# Shaping an antibody Fv against S-adenosylmethionine decarboxylase

The target, S-adenosylmethionine decarboxylase proenzyme from Alteromonadaceae, possibly a single domain of it: MRLVSQQASVKGKHLLINLYEAKHLTSCTYIEEQLERVVRLCGATLLDINIHSFGENQGVTGVAMLAESHISIHTWPENGFAAIDVFMCGDCDPENAVAPLEAAFEAKRIEVTCIHRGTVGNSEKALK

The starting antibody Fv: VH: DVQLQESGPSLVKPSQTLSLTCSVTGDSNVGQSLSWIRKFPGNRLEYMGYVLGERKKYYNPSLKSRISITRDTSKNQYYLDLNSVTTEDTATYYCANLGLEYWGQGTLVTVSA VL: DIVLTQSPATLSVTPGNSVSLSCRASQSVNEDLHWYQQKSHESPRLLIKYADSLQSGIPSRFRGRGRGTRFRLSINSVETEDFGMYFCQQSNEKPRTFGGGTKLEIK

Structure prediction before any mutation:
């Protein structure tokens, strides 16, 4: 017998966001601003943020630490590509990050995958 | 509508501490960050620093240990303290969000004996 | 610190004519150059972010262009409401810095 976890609660939502043909991928200051905006729009609480540049006109990697989990970004300006993950628990709305990030980086194509983390409920034992 | 409002004294004596408050209101949440900017006589603008989240702060090296930016999230207020002021600190002080998209109206602070 | 030099310092124009304002950076700021308008007794208003991204609510007669060290703000068919100060600002490197401004005034 298979159980379906349609009424199971989840601990968090994890969005994997791929931005293609994107711009503005080299500025630590810009990326700080955009991650702060995303945290605010998702209803999360920012604890700390660290952004690292790999050099002039090079990519950036960064993490925003949240009370509700995190947002990370890594950019490849040579490919016009950014990989972003938005992981949030609680009363946050991580989906609110998608449109602002697409607009901020002027991406011509975006891919979003939503993964539910920590599903609990009546289906937990059946899926082992 | 986001509204940012600076408040504090308009006159400060040299060697004292300039202390300003930025109050944030409106349905748009400025979030957990705020910038302070000042405009000197003669239209020169200087970015002073920001607070970002609970731990991240940045201060312009030109202000070094004289500046402190803090927040009270329960009141949605942000504070600027600038120590040991001189007449060269006379300026209009603005608060703005991190991206400098929304600005307060500004408050003129004169440093004079 | 990155120095932004704006020219001209003052630009006089008859409404209806077009103008171009210049901002030059002392080193490359890539596209991290923004434009603000400030009218008398008002706070700065963001017009263009990241060299050429026109902000919501800003008339399409405003246009930004540039990359690296040379940037321009164009205003097609200047209207009476456009007179005031214009500042460029870079965010490529901390501290963020502003240009000295261009005053746009009626001829």
């Amino acid at each position: 017998m298979r159980l379906v976890s349609q009424q199971a609660s989840v601990k968090g939502k994890h969005l994997l966001i791929n931005l293609y043909e994107a711009k503005h991928l080299t500025s630590c200051t810009y990326i700080e601003e955009q991650l702060e905006r995303v945290v605010r729009l998702c209803g999360a609480t920012l604890l700390d943020i660290n952004i690292h540049s790999f050099g002039e006109n090079q990519g950036v990697t960064g993490v925003a630490m949240l009370a509700e989990s995190h947002i990370s970004i890594h950019t490849w300006p040579e490919n016009g590509f950014a990989a972003i993950d938005v992981f949030m628990c609680g009363d946050c709305d991580p989906e609110n990050a998608v449109a602002p990030l697409e607009a901020a980086f002027e991406a011509k194509r975006i891919e979003v995958t939503c993964i539910h983390r920590g599903t609990v409920g009546n289906s937990e034992k059946a899926l082992k | 509508d986001v509204q940012l409002q600076e408040s504090g004294p308009s006159l400060v004596k040299p060697s004292q501490t300039l202390s300003l408050t930025c109050s944030v209101t409106g349905d748009s949440n400025v979030g957990q960050s705020l910038s302070w900017i000042r405009k000197f006589p003669g239209n020169r603008l200087e970015y002073m620093g920001y607070v970002l989240g609970e731990r991240k702060k940045y201060y312009n090296p030109s202000l070094k240990s004289r500046i402190s930016i803090t927040r009270d999230t329960s009141k949605n207020q942000y504070y600027l303290d600038l120590n040991s002021v001189t007449t060269e600190d006379t300026a209009t002080y603005y608060c703005a969000n991190l991206g400098l998209e929304y600005w307060g109206q500004g408050t003129l602070v004169t440093v004079s004996a | 610190d990155i120095v932004l030099t704006q020219s001209p310092a003052t630009l006089s124009v008859t409404p209806g004519n077009s103008v171009s304002l210049s901002c030059r950076a002392s080193q490359s700021v890539n596209e991290d150059l923004h434009w603000y308008q400030q009218k008398s007794h008002e706070s700065p208003r963001l017009l263009i972010k990241y060299a050429d991204s026109l902000q919501s609510g800003i008339p399409s007669r405003f246009r930004g262009r540039g990359r690296g060290t040379r940037f321009r703000l164009s205003i097609n068919s200047v209207e009476t409401e456009d007179f005031g100060m214009y500042f460029c600002q870079q965010s490529n490197e901390k501290p963020r810095t502003f240009g000295g401004g261009t005053k746009l005034e009626i001829k």

The site centers on a target helix bearing T29, Y30, R40 and the acidic E32, E33 and E36. Beside it lie a loop and strand running from A44 to I49. VH meets the helix and strand, while VL covers the helix's beginning and nearby loops.

Binder residues are marked VH or VL and numbered sequentially along each chain; unmarked residues are the target's. All structures and binding effects here are model predictions, so experiments might show something different. Each variant is made from, and compared with, the working design, the best one so far.

## The acidic helix and a neighboring loop

VH S33H, in CDR-H1, replaces a serine that rests against E36 and hydrogen-bonds to it. The variant is predicted to bind far worse. The model cannot place the complex reliably, so there are no new contacts to read, though a ring may be too bulky here.

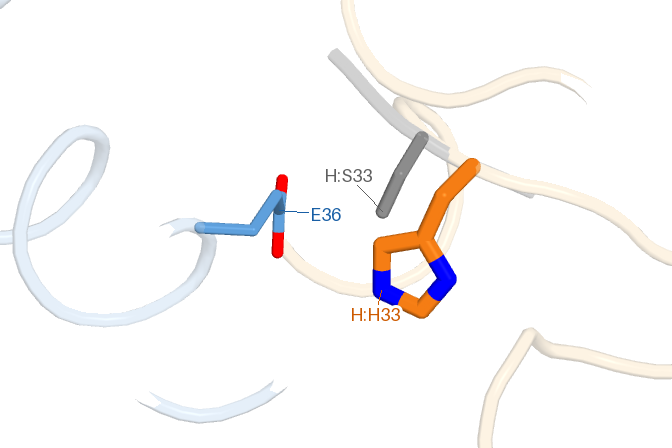
VH S33H beside E36, with the old side chain gray, the new one orange and target residues blue. Here and below, any dashes link polar atoms that lie close in one sampled model; only those that persist from model to model count as bonds in the text.

In CDR-H3, VH L98F changes a leucine that lies against E33. This is predicted to be beneficial, and it enters the working design. The phenylalanine spans T29, E32 and E33, and VH K56 gains a hydrogen bond to N50. Glutamates have nonpolar stems beneath their charged tips, and a flat ring probably covers these better than leucine does.

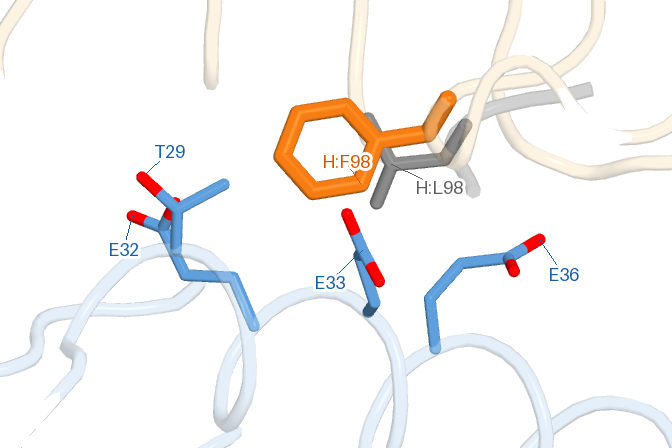
VH L98F with target residues T29, E32, E33 and E36.

VL N30K, in CDR-L1, alters an asparagine that only grazes N57. Predicted binding is essentially unchanged, and the asparagine stays. The lysine lies against E56 without forming a salt bridge, while VH N29 loses its hydrogen bond to R40. An exposed contact at the rim probably adds little.

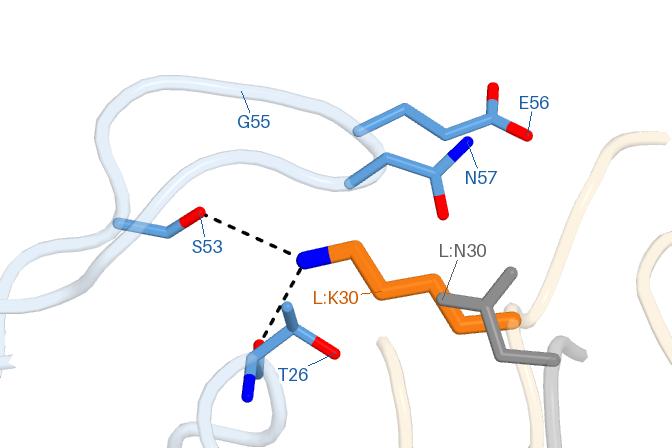
VL N30K near target residues T26, E56 and N57.

## CDR-H2 along the strand

VH L52I changes a leucine nestled among E36, L46 and I49. The variant comes out behind in the prediction. Isoleucine touches the same residues, but hydrogen bonds from VH K56 to the I49 backbone and from VH N29 to R40 disappear. Branching closer to the backbone may disturb how the loop sits.

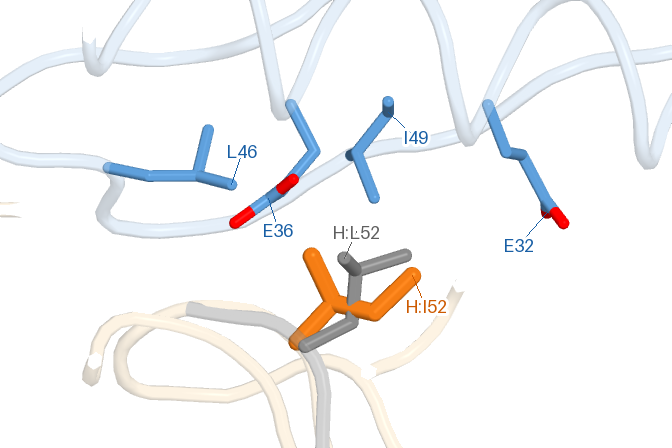
VH L52I among target residues E32, E36, L46 and I49.

VH K56W replaces a lysine that leans on I49 and hydrogen-bonds to its backbone and to N50. The result is expected to be a much weaker binder. No trustworthy arrangement of the complex emerges. Plausibly, a rigid ring system cannot reproduce the reach and hydrogen bonding of a slender, flexible lysine.

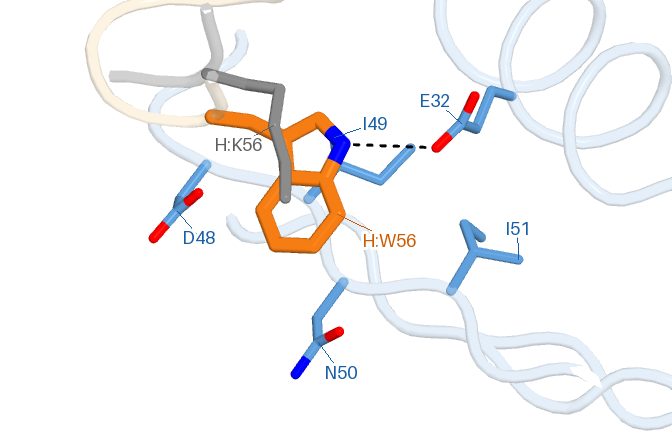
VH K56W beside target residues E32, D48, I49 and N50.

## CDR-L2 at the start of the helix

VL Y50I changes a tyrosine that rests on Y30 and, in the working design, hydrogen-bonds to E33. Predicted binding is improved, and the change is carried forward. Isoleucine gives up that bond but touches both H24 and Y30. VL N30 now hydrogen-bonds to T26 and VL E31 to H24. VH K56 trades its N50 bond for a salt bridge with E32, and VH N29 loses its bond to R40. The smaller side chain may let VL settle closer to the target.

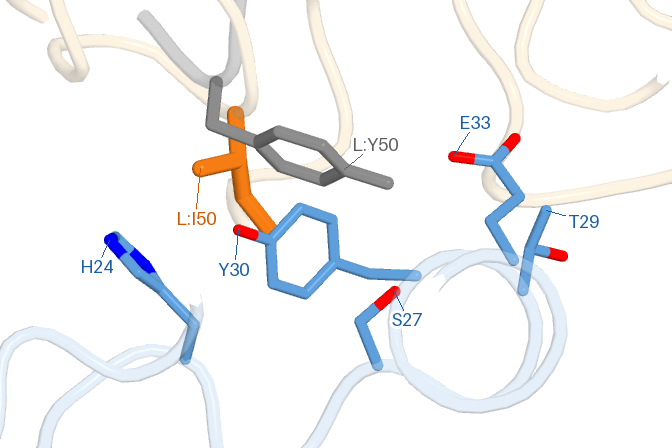
VL Y50I with target residues H24, T29, Y30 and E33.

## CDR-H1 and CDR-L3 across the helix

VH N29G and VH S33N come together, replacing an asparagine that brushes R40 and the serine bonded to E36. The pair is predicted to be neutral and is not adopted. Glycine makes no lasting contact, while the new asparagine keeps serine's interactions with E36. VH F98 also reaches E36, but VH Q32 loses its hold on A44, T45 and L46. A modest polar residue seems tolerable at VH 33, although the changes could offset each other.

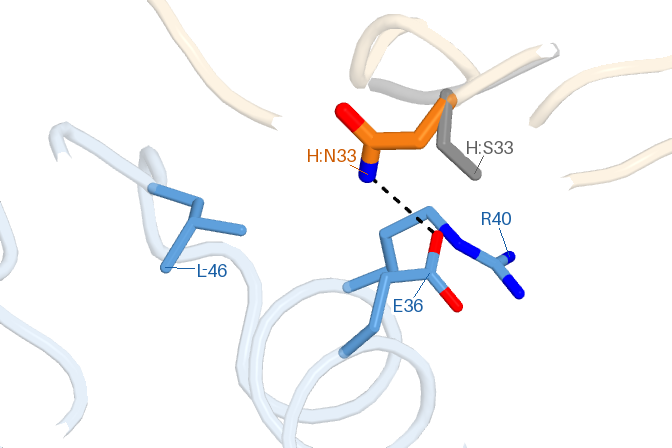
VH S33N near target residues E36, R40 and L46.

VH G31Y adds a large side chain where glycine scarcely meets R40. The variant is predicted to bind about as well as the working design, which stays as it is. Tyrosine lies against R40, and VL S28 gains a hydrogen bond to E56. There seems to be room here, but little reward for filling it.

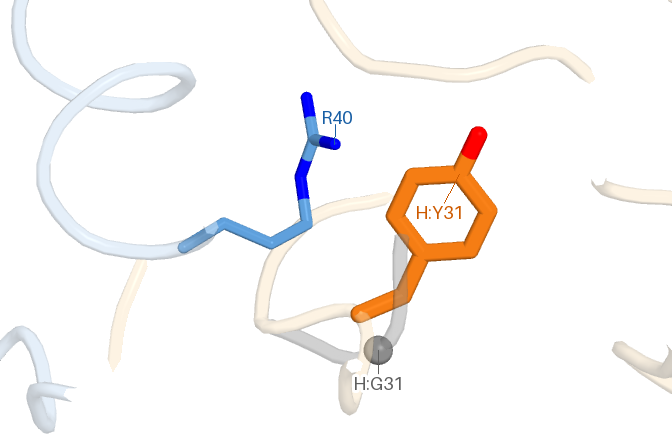
VH G31Y beside target residue R40.

VH G31I changes that same glycine, and VL R96W, in CDR-L3, simultaneously replaces an arginine that forms a salt bridge with E33. This variant is expected to be a stronger binder, and both changes join the working design. Isoleucine only skims E36 and R40, whereas tryptophan presses against T29, as does VH F98. The hydrogen bond to E36 now comes from the VH Q32 backbone instead of VH S33. Aromatic cover over T29 may outweigh the lost salt bridge, but neither change is tested alone.

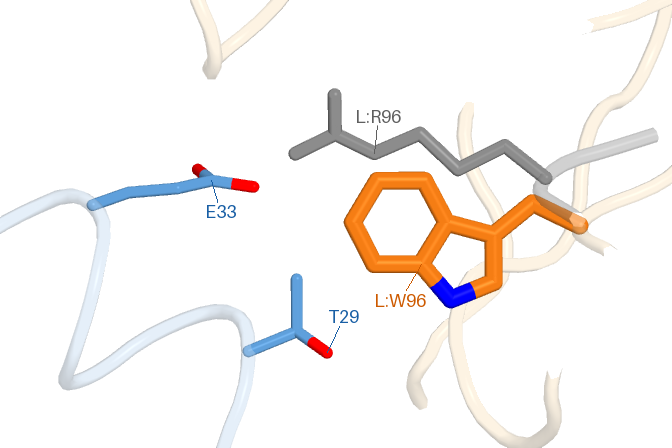
VL R96W with target residues T29 and E33.

## The helix face and its flanks

VH F98W enlarges the ring lying over T29, E32 and E33, while VL S53F, in CDR-L2, replaces a serine in faint contact with E106. Together they are predicted to be deleterious. Tryptophan keeps E32 and E33 but loses T29, and the new phenylalanine touches H24, Y30 and E106. Hydrogen bonds rearrange: VL N30 lets go of T26, and VL E31 moves from H24 to T26. Either larger group might be nudging the binder out of position.

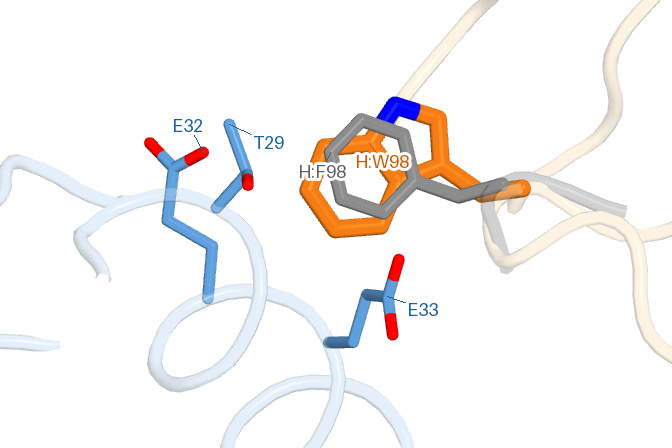
VH F98W over target residues T29, E32 and E33.

VH S33V changes the serine, which now simply rests against E36. Predicted binding is reduced. Valine still touches E36, but VH L52 loses E36 and I49, and VH Q32 loses its backbone bond to E36. VH K56 gains a salt bridge with D48. A branched, nonpolar group probably crowds its neighbors in this polar spot.

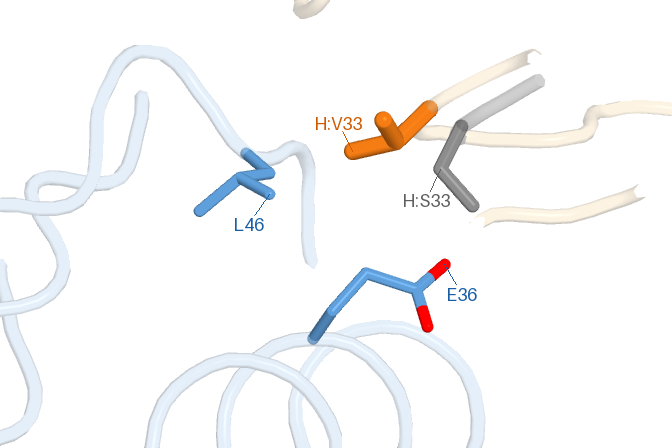
VH S33V near target residues E36 and L46.

VH I31V shortens the isoleucine that skims E36 and R40. The prediction puts it about level, and isoleucine is retained. Valine has no persistent target contact, the E36 hydrogen bond returns from VH Q32 to VH S33, and VL D52 gains a salt bridge with K23. This hints, without proving it, that VL W96 contributes more than VH I31 to their joint gain.

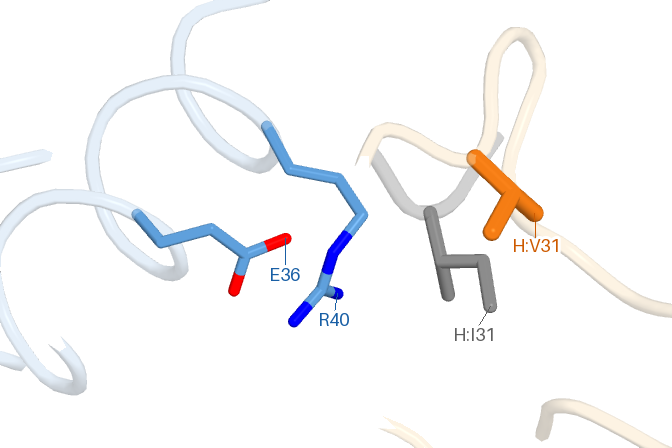
VH I31V near target residues E36 and R40.

## The groove between helix and strand

VH L52Q puts a polar amide in place of the leucine that now contacts E32, E36, L46 and I49. It is predicted to bind worse. Glutamine hydrogen-bonds to E36 and still touches E32 and I49, but no longer L46, and VH Q32 loses its backbone bond to E36. Since isoleucine also falls behind, the groove seems to favor both leucine's nonpolar character and its shape.

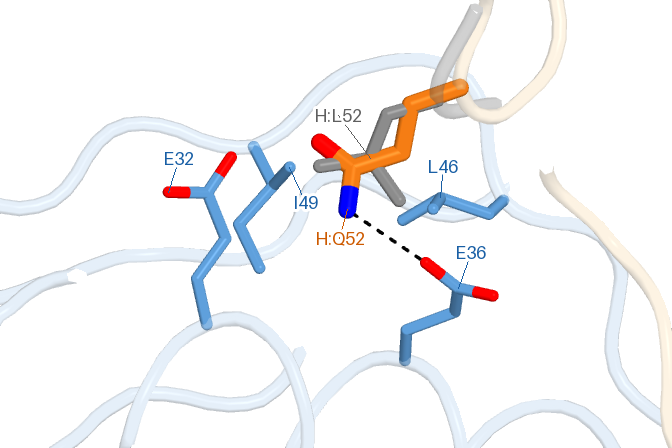
VH L52Q among target residues E32, E36, L46 and I49.

VH S33Y replaces the serine against E36, and VL I50T replaces the isoleucine against H24 and Y30. The pair comes out far behind in the prediction. Tyrosine hydrogen-bonds to E32 and occupies the groove lined by E32, E36, L46 and I49. VH L52 loses E36 and I49, and VH E54 loses its backbone bond to L46. Threonine keeps only Y30. Tyrosine probably displaces a well-fitted neighbor, though threonine may share the blame.

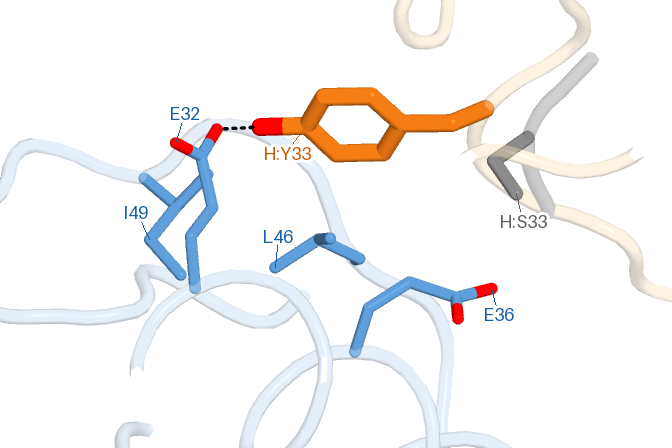
VH S33Y with target residues E32, E36, L46 and I49.

## Charged and polar contacts around T29

VH F98R swaps the ring over T29, E32 and E33 for a positive side chain. The change is predicted to be strongly deleterious. Arginine forms salt bridges with E32 and E36 but leaves T29 and E33. Those bridges probably cannot repay the lost ring packing and the cost of stripping water from charged groups.

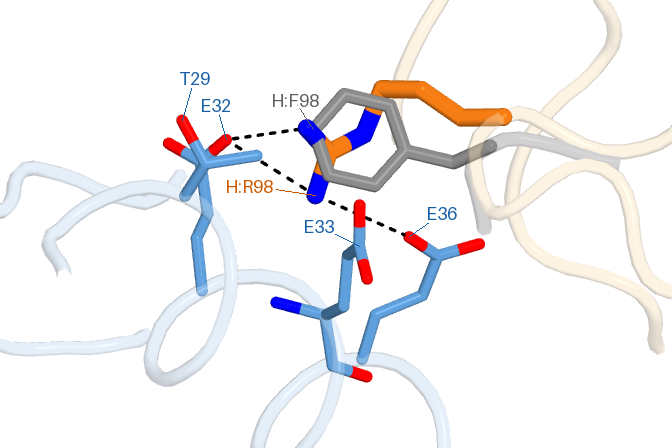
VH F98R with target residues T29, E32, E33 and E36.

VL D32F changes a CDR-L1 aspartate that hydrogen-bonds to S27. Alongside it, VL S91D changes a CDR-L3 serine that sits against T29 and bonds to it through the backbone. The variant is predicted to bind much worse. The binder shifts on the target: phenylalanine meets R37, L41 and P100, and the new aspartate pairs with R40. Contacts from VL N30 to T26, VL K49 to Y30 and VH K56 to the I49 backbone vanish. The original residues likely help position the binder, but their roles cannot be separated here.

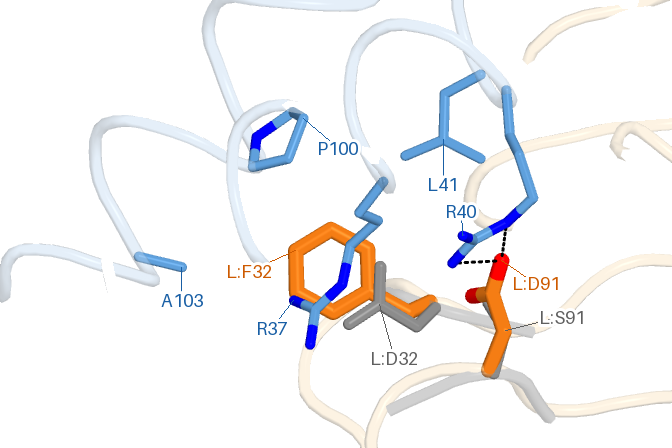
VL D32F and VL S91D, with the old binder overlaid on the new pose, near target residues R37, R40, L41 and P100.

## What the target wants from a binder

The best design carries VH G31I, VH L98F, VL Y50I and VL R96W. It is expected to be a far stronger binder than the start, and its interface is modelled with confidence.

Its sequence: VH: DVQLQESGPSLVKPSQTLSLTCSVTGDSNVIQSLSWIRKFPGNRLEYMGYVLGERKKYYNPSLKSRISITRDTSKNQYYLDLNSVTTEDTATYYCANFGLEYWGQGTLVTVSA VL: DIVLTQSPATLSVTPGNSVSLSCRASQSVNEDLHWYQQKSHESPRLLIKIADSLQSGIPSRFRGRGRGTRFRLSINSVETEDFGMYFCQQSNEKPWTFGGGTKLEIK

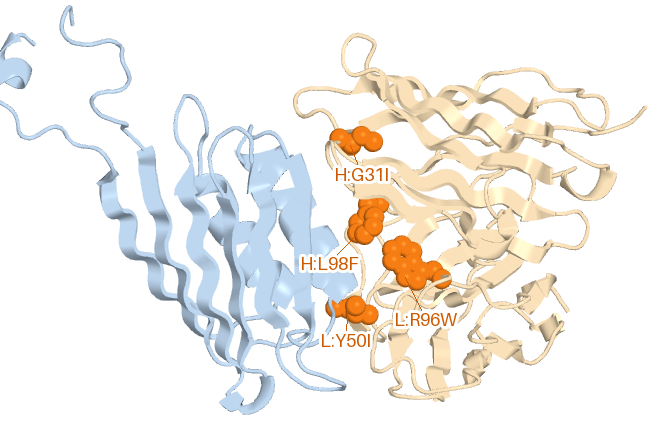
The whole final complex, with the target pale blue, the binder pale orange and side chains that differ from the start as orange spheres.

The predictions favor nonpolar cover on the helix, despite its acidity: phenylalanine at VH 98 across T29, E32 and E33, and probably tryptophan at VL 96 against T29. They prefer isoleucine at VL 50 against H24 and Y30, and leucine at VH 52 in the groove by L46 and I49.

Polar contacts frame this core. VH E54 and VH R55 pair backbone to backbone with the strand edge, and VH Q32 bonds to the A44 and L46 backbone. VH K56 and VL K49 form salt bridges with E32 and E33, while VL D32 and VL S91 hold S27 and T29. VH 33 appears to need a small polar residue, whereas VH 31 and VL 30 tolerate the substitutions tried.

The predictions argue against rings or valine at VH 33, isoleucine or glutamine at VH 52, tryptophan at VH 56, arginine at VH 98, and the combination of VL D32F with VL S91D. Here, a new salt bridge or hydrogen bond tends not to make up for disturbing a close fit.